The target is phosphoribosylglycinamide formyltransferase.

Target sequence: MSLKIGVLGSTRGTALQGVIDAIEGGTLDVEIALIVSDKATAPILQRAADHNIPSAFLSPAGLTREVYDAQVTEALQNAGVQLVLLIGYMRIVSASFVEAWRGRLLNVHPSLLPAFGGKMNKSVHEAVLAAGVTETGCTIHQVTEDVDAGPIVLQKRCAVLPDDTVDSLKDRVQALEQVAFVEVLQGWRV

Starting binder: MSLEDILFEVNQEYLKVEKIKNEVKKNTDPKDKKAQKIVSILEEIMAKLLEIESLVISMIIEEE

In silico complex, binder last:
């Protein structure tokens, strides 16, 4: 039976496209059982529709973080999800969500953790460029109660080029994230 | 400061208020009416921070 994954995303979900392409190309035996977004307008929902992947907008309006996260867990469980990926998910998950999915909840951070932790998206790449380092990458890690500090599952490295901008570095790291998720999923044992 | 930095700070404030709420509940009599009022106010603050979180996320999406 194929591994069933769930995805939470607030934005474009660019890193997910590598997983989708590998599934459609027959090189990855995984089912994306449900994509959930906290924003009705999140482009990841259009990505799901374009690829005939089940998806849902679940509104957090008027809910505590714990109540919202419980509704997300219920939706993922009803879809038979075994592993959850956070891809561009901009909400902090509650302690109860972490506990419900402990060992089955992965995030990607666009740096070589622990370097440049506690930053998001473009702020990471700005800090990398400001530091003058010649190497960066991405980290897929298990999510625990400690932000950006859970067990590392996989790191992939790329160069920082002398003429890089924030956008060129972001694009290179995002391409790396697509490959990284495919590798993690190929090796994932339920 | 970027919208993403603002989002990070809003989320840090939420966690701090939540910690204060939990300490009040841990260290006071659950029947103490002043403690009950403090917890209620902290929960209102947390709800407002979640509204800000949602708005900032929407603004980030609109920038892309």
């Amino acid at each position: 039976m194929s591994l069933k994954i769930g995805v939470l995303g607030s934005t474009r979900g660019t890193a997910l496209q590598g997983v989708i392409d590998a599934i459609e190309g027959g090189t990855l035996d995984v089912e994306i059982a449900l994509i959930v977004s906290d924003k009705a307008t999140a482009p990841i929902l259009q990505r799901a529709a374009d690829h005939n992947i089940p998806s849902a907008f679940l509104s957090p309006a008027g809910l505590t973080r714990e109540v919202y996260d419980a509704q997300v867990t219920e939706a993922l469980q009803n879809a038979g999800v075994q592993l959850v990926l956070l891809i561009g998910y901009m909400r902090i998950v509650s302690a109860s969500f972490v506990e419900a999915w402990r060992g089955r909840l992965l995030n990607v951070h666009p740096s070589l953790l622990p370097a440049f932790g506690g930053k998001m998206n473009k702020s990471v790449h700005e800090a990398v460029l400001a530091a003058g380092v010649t190497e960066t990458g991405c980290t897929i890690h298990q999510v625990t109660e400690d932000v950006d500090a859970g067990p590392i599952v996989l790191q992939k490295r790329c160069a920082v080029l002398p003429d890089d901008t924030v956008d060129s570095l972001k694009d290179r790291v995002q391409a790396l994230e697509q490959v990284a998720f495919v590798e993690v999923l190929q090796g994932w044992r339920v | 400061m970027s919208l993403e930095d603002i989002l990070f700070e809003v989320n840090q404030e939420y966690l701090k208020v939540e910690k204060i709420k939990n300490e009040v509940k841990k260290n006071t009599d659950p029947k103490d009416k002043k403690a009950q009022k403090i917890v209620s106010i902290l929960e209102e603050i947390m709800a407002k921070l979640l509204e800000i979180e949602s708005l900032v996320i929407s603004m980030i999406i609109e920038e892309e």

Nothing here is measured at the bench; all structures and effects on binding are computed predictions.

## Design 1: positions 15 and 61

Introduced into the starting binder, our template, Leu15→Phe and Ile61→Lys are predicted to impair binding severely. Phe15, on helix 1, settles against target Ile92, which the leucine only grazes. On helix 2, however, Lys61 gives up the isoleucine's packing against target Lys39, and binder Ser54 loses its hydrogen bonds to that residue. I suspect a positive charge is unwelcome beside Lys39, even though binder Glu62 now forms a salt bridge with it.

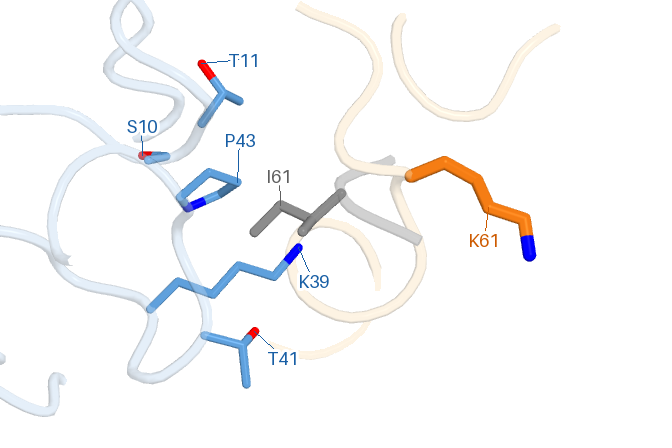
Ile61→Lys near target Thr11, Lys39 and Pro43, with the old side chain gray, the new one orange and target residues blue. These views use one predicted model apiece and draw its polar contacts as dashes; a bond that most other predictions lack is treated as absent in the text.

## Design 2: positions 58 and 60

Carrying Ser58→Asp and Ile60→Phe, the binder is predicted to be about as strong as the template. Asp58 turns a hydrogen bond to target Lys39 into a salt bridge with some packing, while Phe60 keeps the contact with target Met90 and reaches Thr11. The added contacts bring no clear benefit, and the template stays.

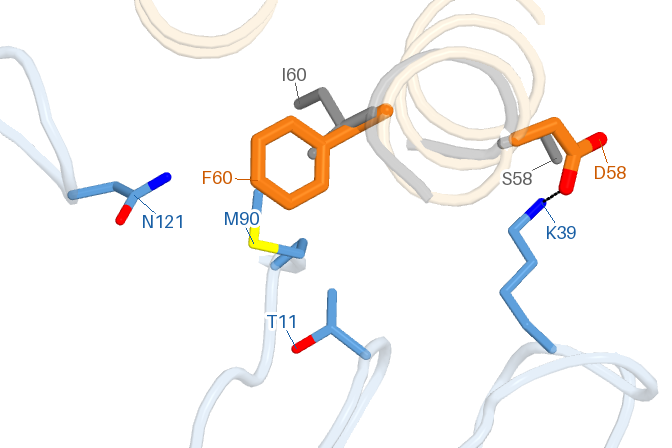
Ser58→Asp and Ile60→Phe with target Thr11, Lys39, Met90 and Asn121.

## Design 3: positions 4 and 54

The binder with Glu4→Ser and Ser54→Tyr is expected to bind far less avidly than the template. Glu4 lies against target Met120 and Asn121, hydrogen-bonding to Asn121 and the Lys122 backbone; serine hardly reaches this patch. Tyr54 rests against target Lys39 and Pro60 and keeps the backbone hydrogen bond to Lys39, but loses the side-chain one. Either loss could matter.

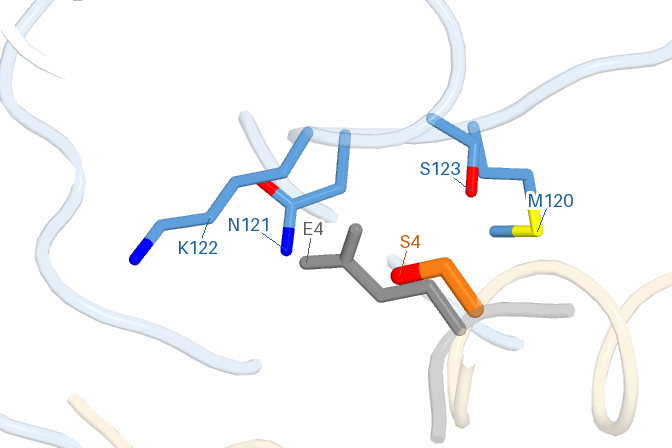
Glu4→Ser with target Met120, Asn121, Lys122 and Ser123.

## Design 4: positions 2 and 18

Together, Ser2→Asn and Glu18→Leu improve predicted binding. In the N-terminal loop, Asn2 hydrogen-bonds to target Ser123, which the serine only brushes. Leu18 makes no lasting contact, but removes a negative charge near target Glu66, and binder Leu15 now packs against target Ile92. Both the hydrogen bond and the relief of repulsion plausibly help. This design becomes the template.

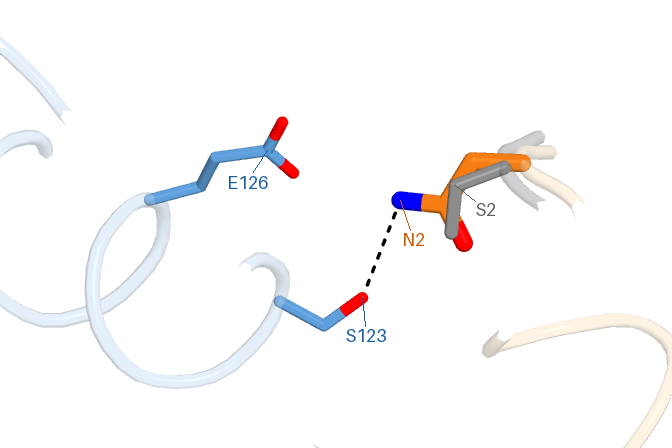
Ser2→Asn with target Ser123 and Glu126.

## Design 5: positions 7 and 53

With Leu7→Phe and Glu53→Lys, the binder is modelled as much weaker than the template. It cannot be placed reliably on the target, so only the old contacts guide us. Leu7 sits against target Met90 and Met120, where a ring may not fit. Glu53 forms salt bridges with target Arg65 and Arg91, which would presumably repel a lysine.

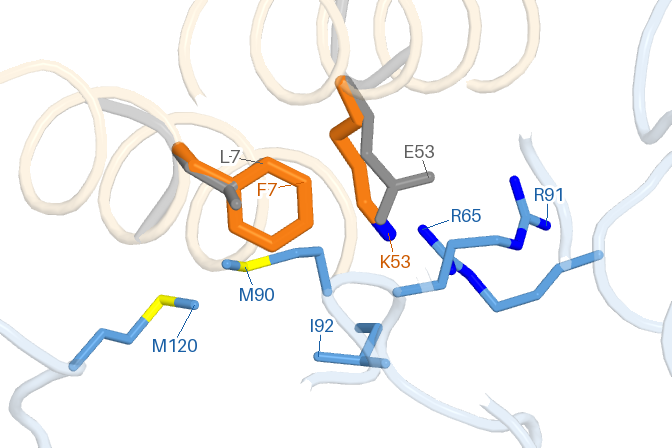
Leu7→Phe and Glu53→Lys, overlaid on the template's pose, with target Arg65, Met90, Arg91 and Met120.

## Design 6: positions 4 and 8

The binder with Glu4→Tyr and Phe8→Tyr is expected to bind more avidly than the template. Tyr4 trades the glutamate's hydrogen bonds for packing across target Met90, Met120, Asn121 and Lys122, a surface that seems to suit a broad ring. Tyr8 lies on target Gly118 as the phenylalanine does, and binder Asn2 gains packing with target Lys122 and a hydrogen bond to Glu126. The contacts point to Tyr4, but neither mutation is tested alone. Both pass into the template.

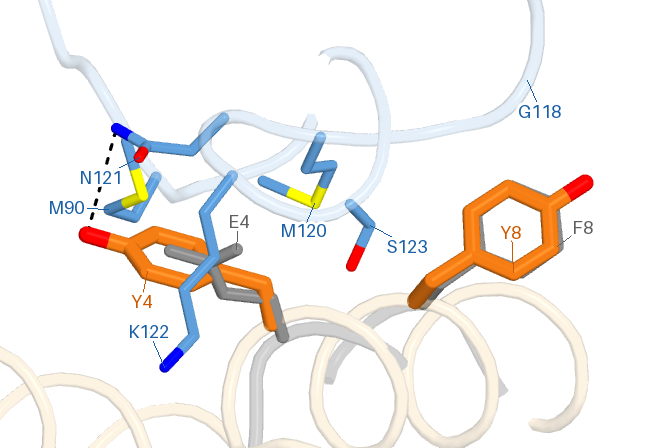
Glu4→Tyr and Phe8→Tyr with target Met90, Gly118, Met120, Asn121 and Lys122.

## Design 7: positions 54 and 64

When introduced into this template, Ser54→Lys and Glu64→Asp sharply impair predicted binding. Lys54 retains the backbone hydrogen bond to target Lys39 but loses the serine's side-chain bond, bringing a like charge instead. At the C-terminus, the shorter Asp64 slips out of the salt bridge with target Arg12. Both changes plausibly loosen the hold on these basic residues.

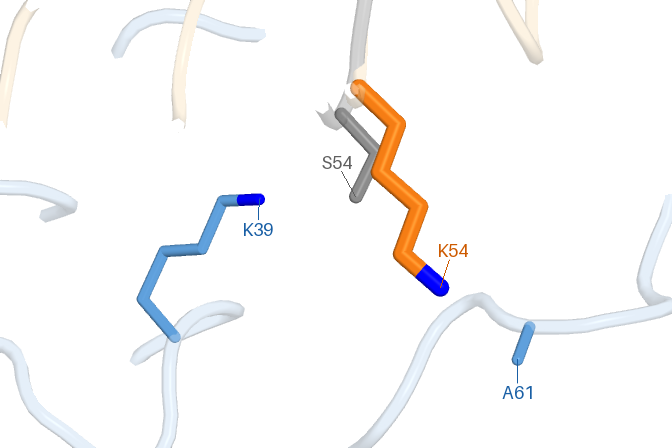
Ser54→Lys with target Lys39 and Ala61.

## Design 8: positions 7 and 61

Carrying Leu7→Glu and Ile61→Arg, the binder is predicted to be far weaker than the template, and no dependable binding geometry emerges. In the template's arrangement, Glu7 would press a carboxylate against target Met90 and Met120, and Arg61 would replace hydrophobic packing with a positive charge beside target Lys39. Either looks costly.

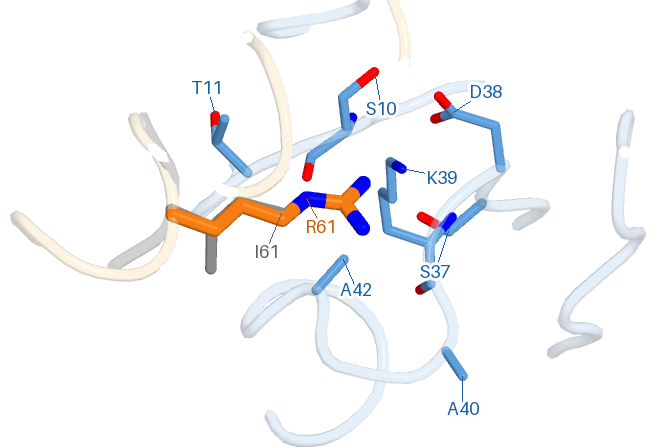
Ile61→Arg, overlaid on the template's pose, with target Ser10, Thr11, Asp38 and Lys39.

## Design 9: positions 4 and 64

The binder with Tyr4→Leu and Glu64→Asp is expected to bind less avidly than the template. Of the tyrosine's packing partners, Leu4 keeps only target Lys122, and binder Asn2 lets go of target Lys122 and Ser123. This time Asp64 holds the salt bridge to target Arg12, adding packing and a backbone hydrogen bond. The losses around position 4 therefore seem the likelier cause.

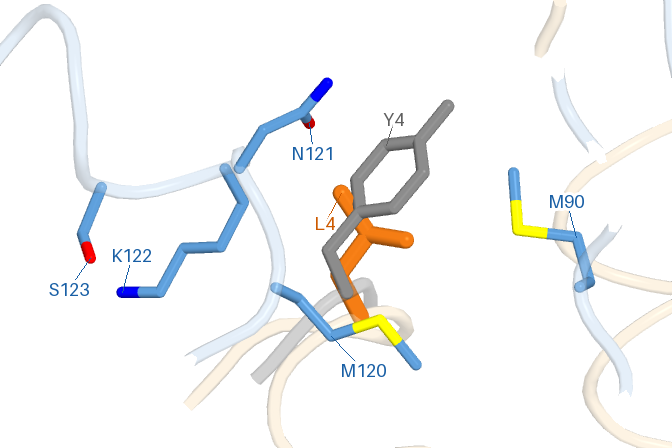
Tyr4→Leu with target Met90, Met120, Asn121 and Lys122.

## Design 10: positions 2 and 57

Placed in the template, Asn2→Glu and Ile57→Trp are predicted to impair binding greatly, leaving the binder's position uncertain. Asn2 hydrogen-bonds to target Ser123 and Glu126, and the latter could repel a glutamate. Ile57 fits against target Lys39 and Met90, where tryptophan may simply be too large.

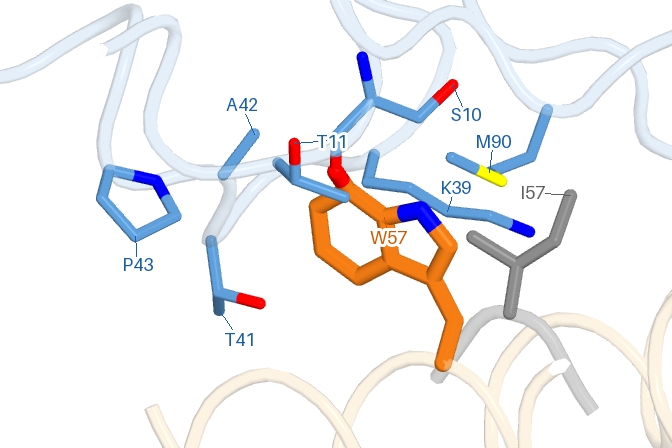
Ile57→Trp with target Ser10, Thr11, Lys39 and Met90.

## Design 11: positions 53 and 61

With Glu53→Tyr and Ile61→Tyr, the binder is computed to be much weaker than the template. There is no trustworthy complex to inspect, but a neutral Tyr53 cannot replace the salt bridges to target Arg65 and Arg91. Tyr61 may also crowd the spot where isoleucine meets target Lys39.

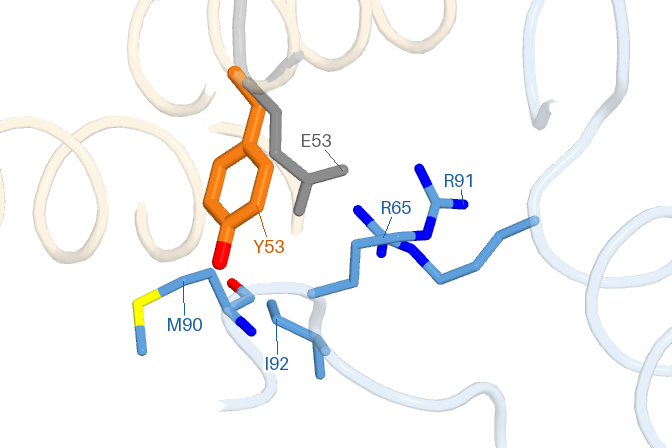
Glu53→Tyr, overlaid on the template's pose, with target Arg65, Met90, Arg91 and Ile92.

## Design 12: positions 61 and 64

The binder with Ile61→Val and Glu64→Gln is expected to bind about as avidly as the template. Valine only skims target Lys39 and its surroundings, while Gln64 exchanges the salt bridge to target Arg12 for a hydrogen bond and packing against Thr11 and Arg12. These conservative mutations may each be tolerated, or may offset one another. Neither is kept.

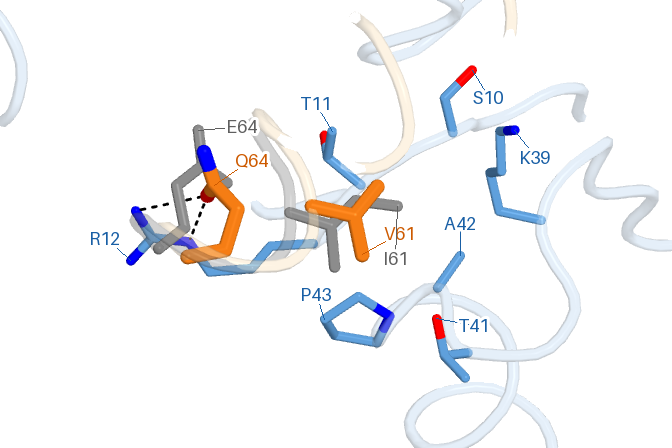
Ile61→Val and Glu64→Gln with target Thr11, Arg12, Lys39 and Pro43.

## Design 13: positions 14 and 50

Introduced together, Tyr14→Asp and Leu50→Thr severely impair predicted binding. Asp14 swaps the ring's packing against target Arg65 for a salt bridge, Thr50 contacts target Pro60 in place of Thr64, and binder Asn11 gains a hydrogen bond to the backbone of target Met90. These contacts don't readily explain so large a drop; perhaps small polar side chains bury too little surface here.

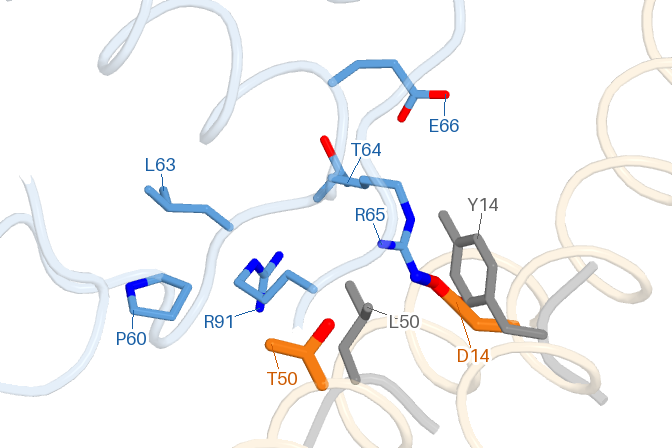
Tyr14→Asp and Leu50→Thr with target Pro60, Thr64 and Arg65.

## Design 14: positions 5 and 57

Carrying Asp5→Pro and Ile57→Ala, the binder is predicted to be far weaker than the template. Pro5 loses the hydrogen bond to target Ser123 and may disturb the start of helix 1. Ala57 still touches target Met90 but no longer reaches Lys39. New contacts, from binder Met1 to target Lys122 and binder Ile60 to target Met90, apparently don't compensate.

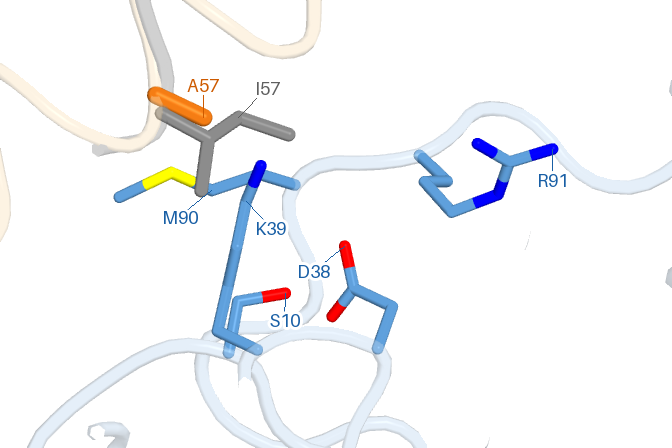
Ile57→Ala with target Asp38, Lys39, Met90 and Arg91.

## Design 15: positions 5 and 64

The binder with Asp5→Asn and Glu64→Ser is expected to bind less avidly than the template. Asn5 preserves the hydrogen bond to target Ser123 and removes a like charge near target Glu126, which looks harmless. Ser64, however, loses the salt bridge to target Arg12 and finds no stable replacement, the more plausible source of the decline.

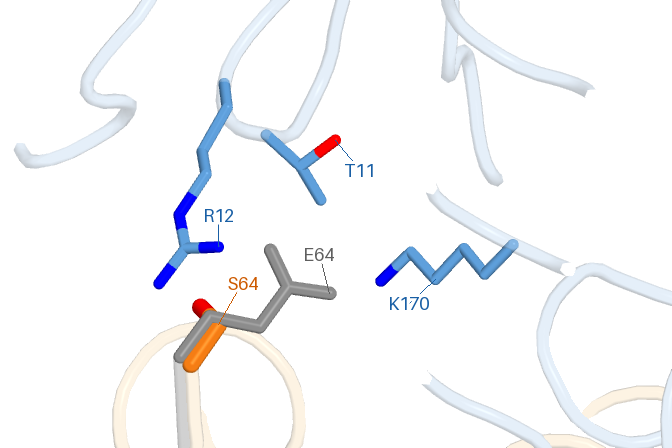
Glu64→Ser with target Thr11, Arg12 and Lys170.

## What this target wants

The best predicted binder is design 6, which carries Ser2→Asn, Glu4→Tyr, Phe8→Tyr and Glu18→Leu and has a confidently modelled interface.

Final sequence: MNLYDILYEVNQEYLKVLKIKNEVKKNTDPKDKKAQKIVSILEEIMAKLLEIESLVISMIIEEE

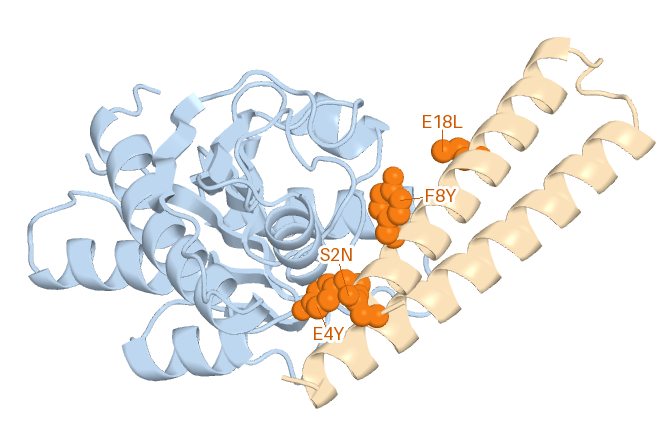
The final complex, with the target pale blue, the binder pale orange and side chains that differ from the start as orange spheres.

Because the mutations come in pairs, preferences at single positions are inferences. Along binder helix 1, the predictions favor broad packing: tyrosine at 4 and leucine at 7 against target Met90 and Met120, and aromatic rings at 8 and 14 against target Gly118 and Arg65. Binder Asn11 and Leu15 cover target Ile92. The predictions also favor hydrogen-bonding side chains at 2 and 5 facing target Ser123, and an uncharged residue at 18 near target Glu66.

Along helix 2, they favor leucine at 50 against target Thr64, glutamate at 53 for target Arg65 and Arg91, and a snug setting for target Lys39: serine at 54, serine or aspartate at 58, isoleucine at 57, and isoleucine or valine at 61. Position 64 does best with glutamate or glutamine reaching target Arg12.

The predictions argue against positive charge at binder positions 53, 54 and 61, acids at 2 and 7, proline at 5, bulky rings at 7, 57 and 61, and smaller side chains at 4, 14, 50 and 57.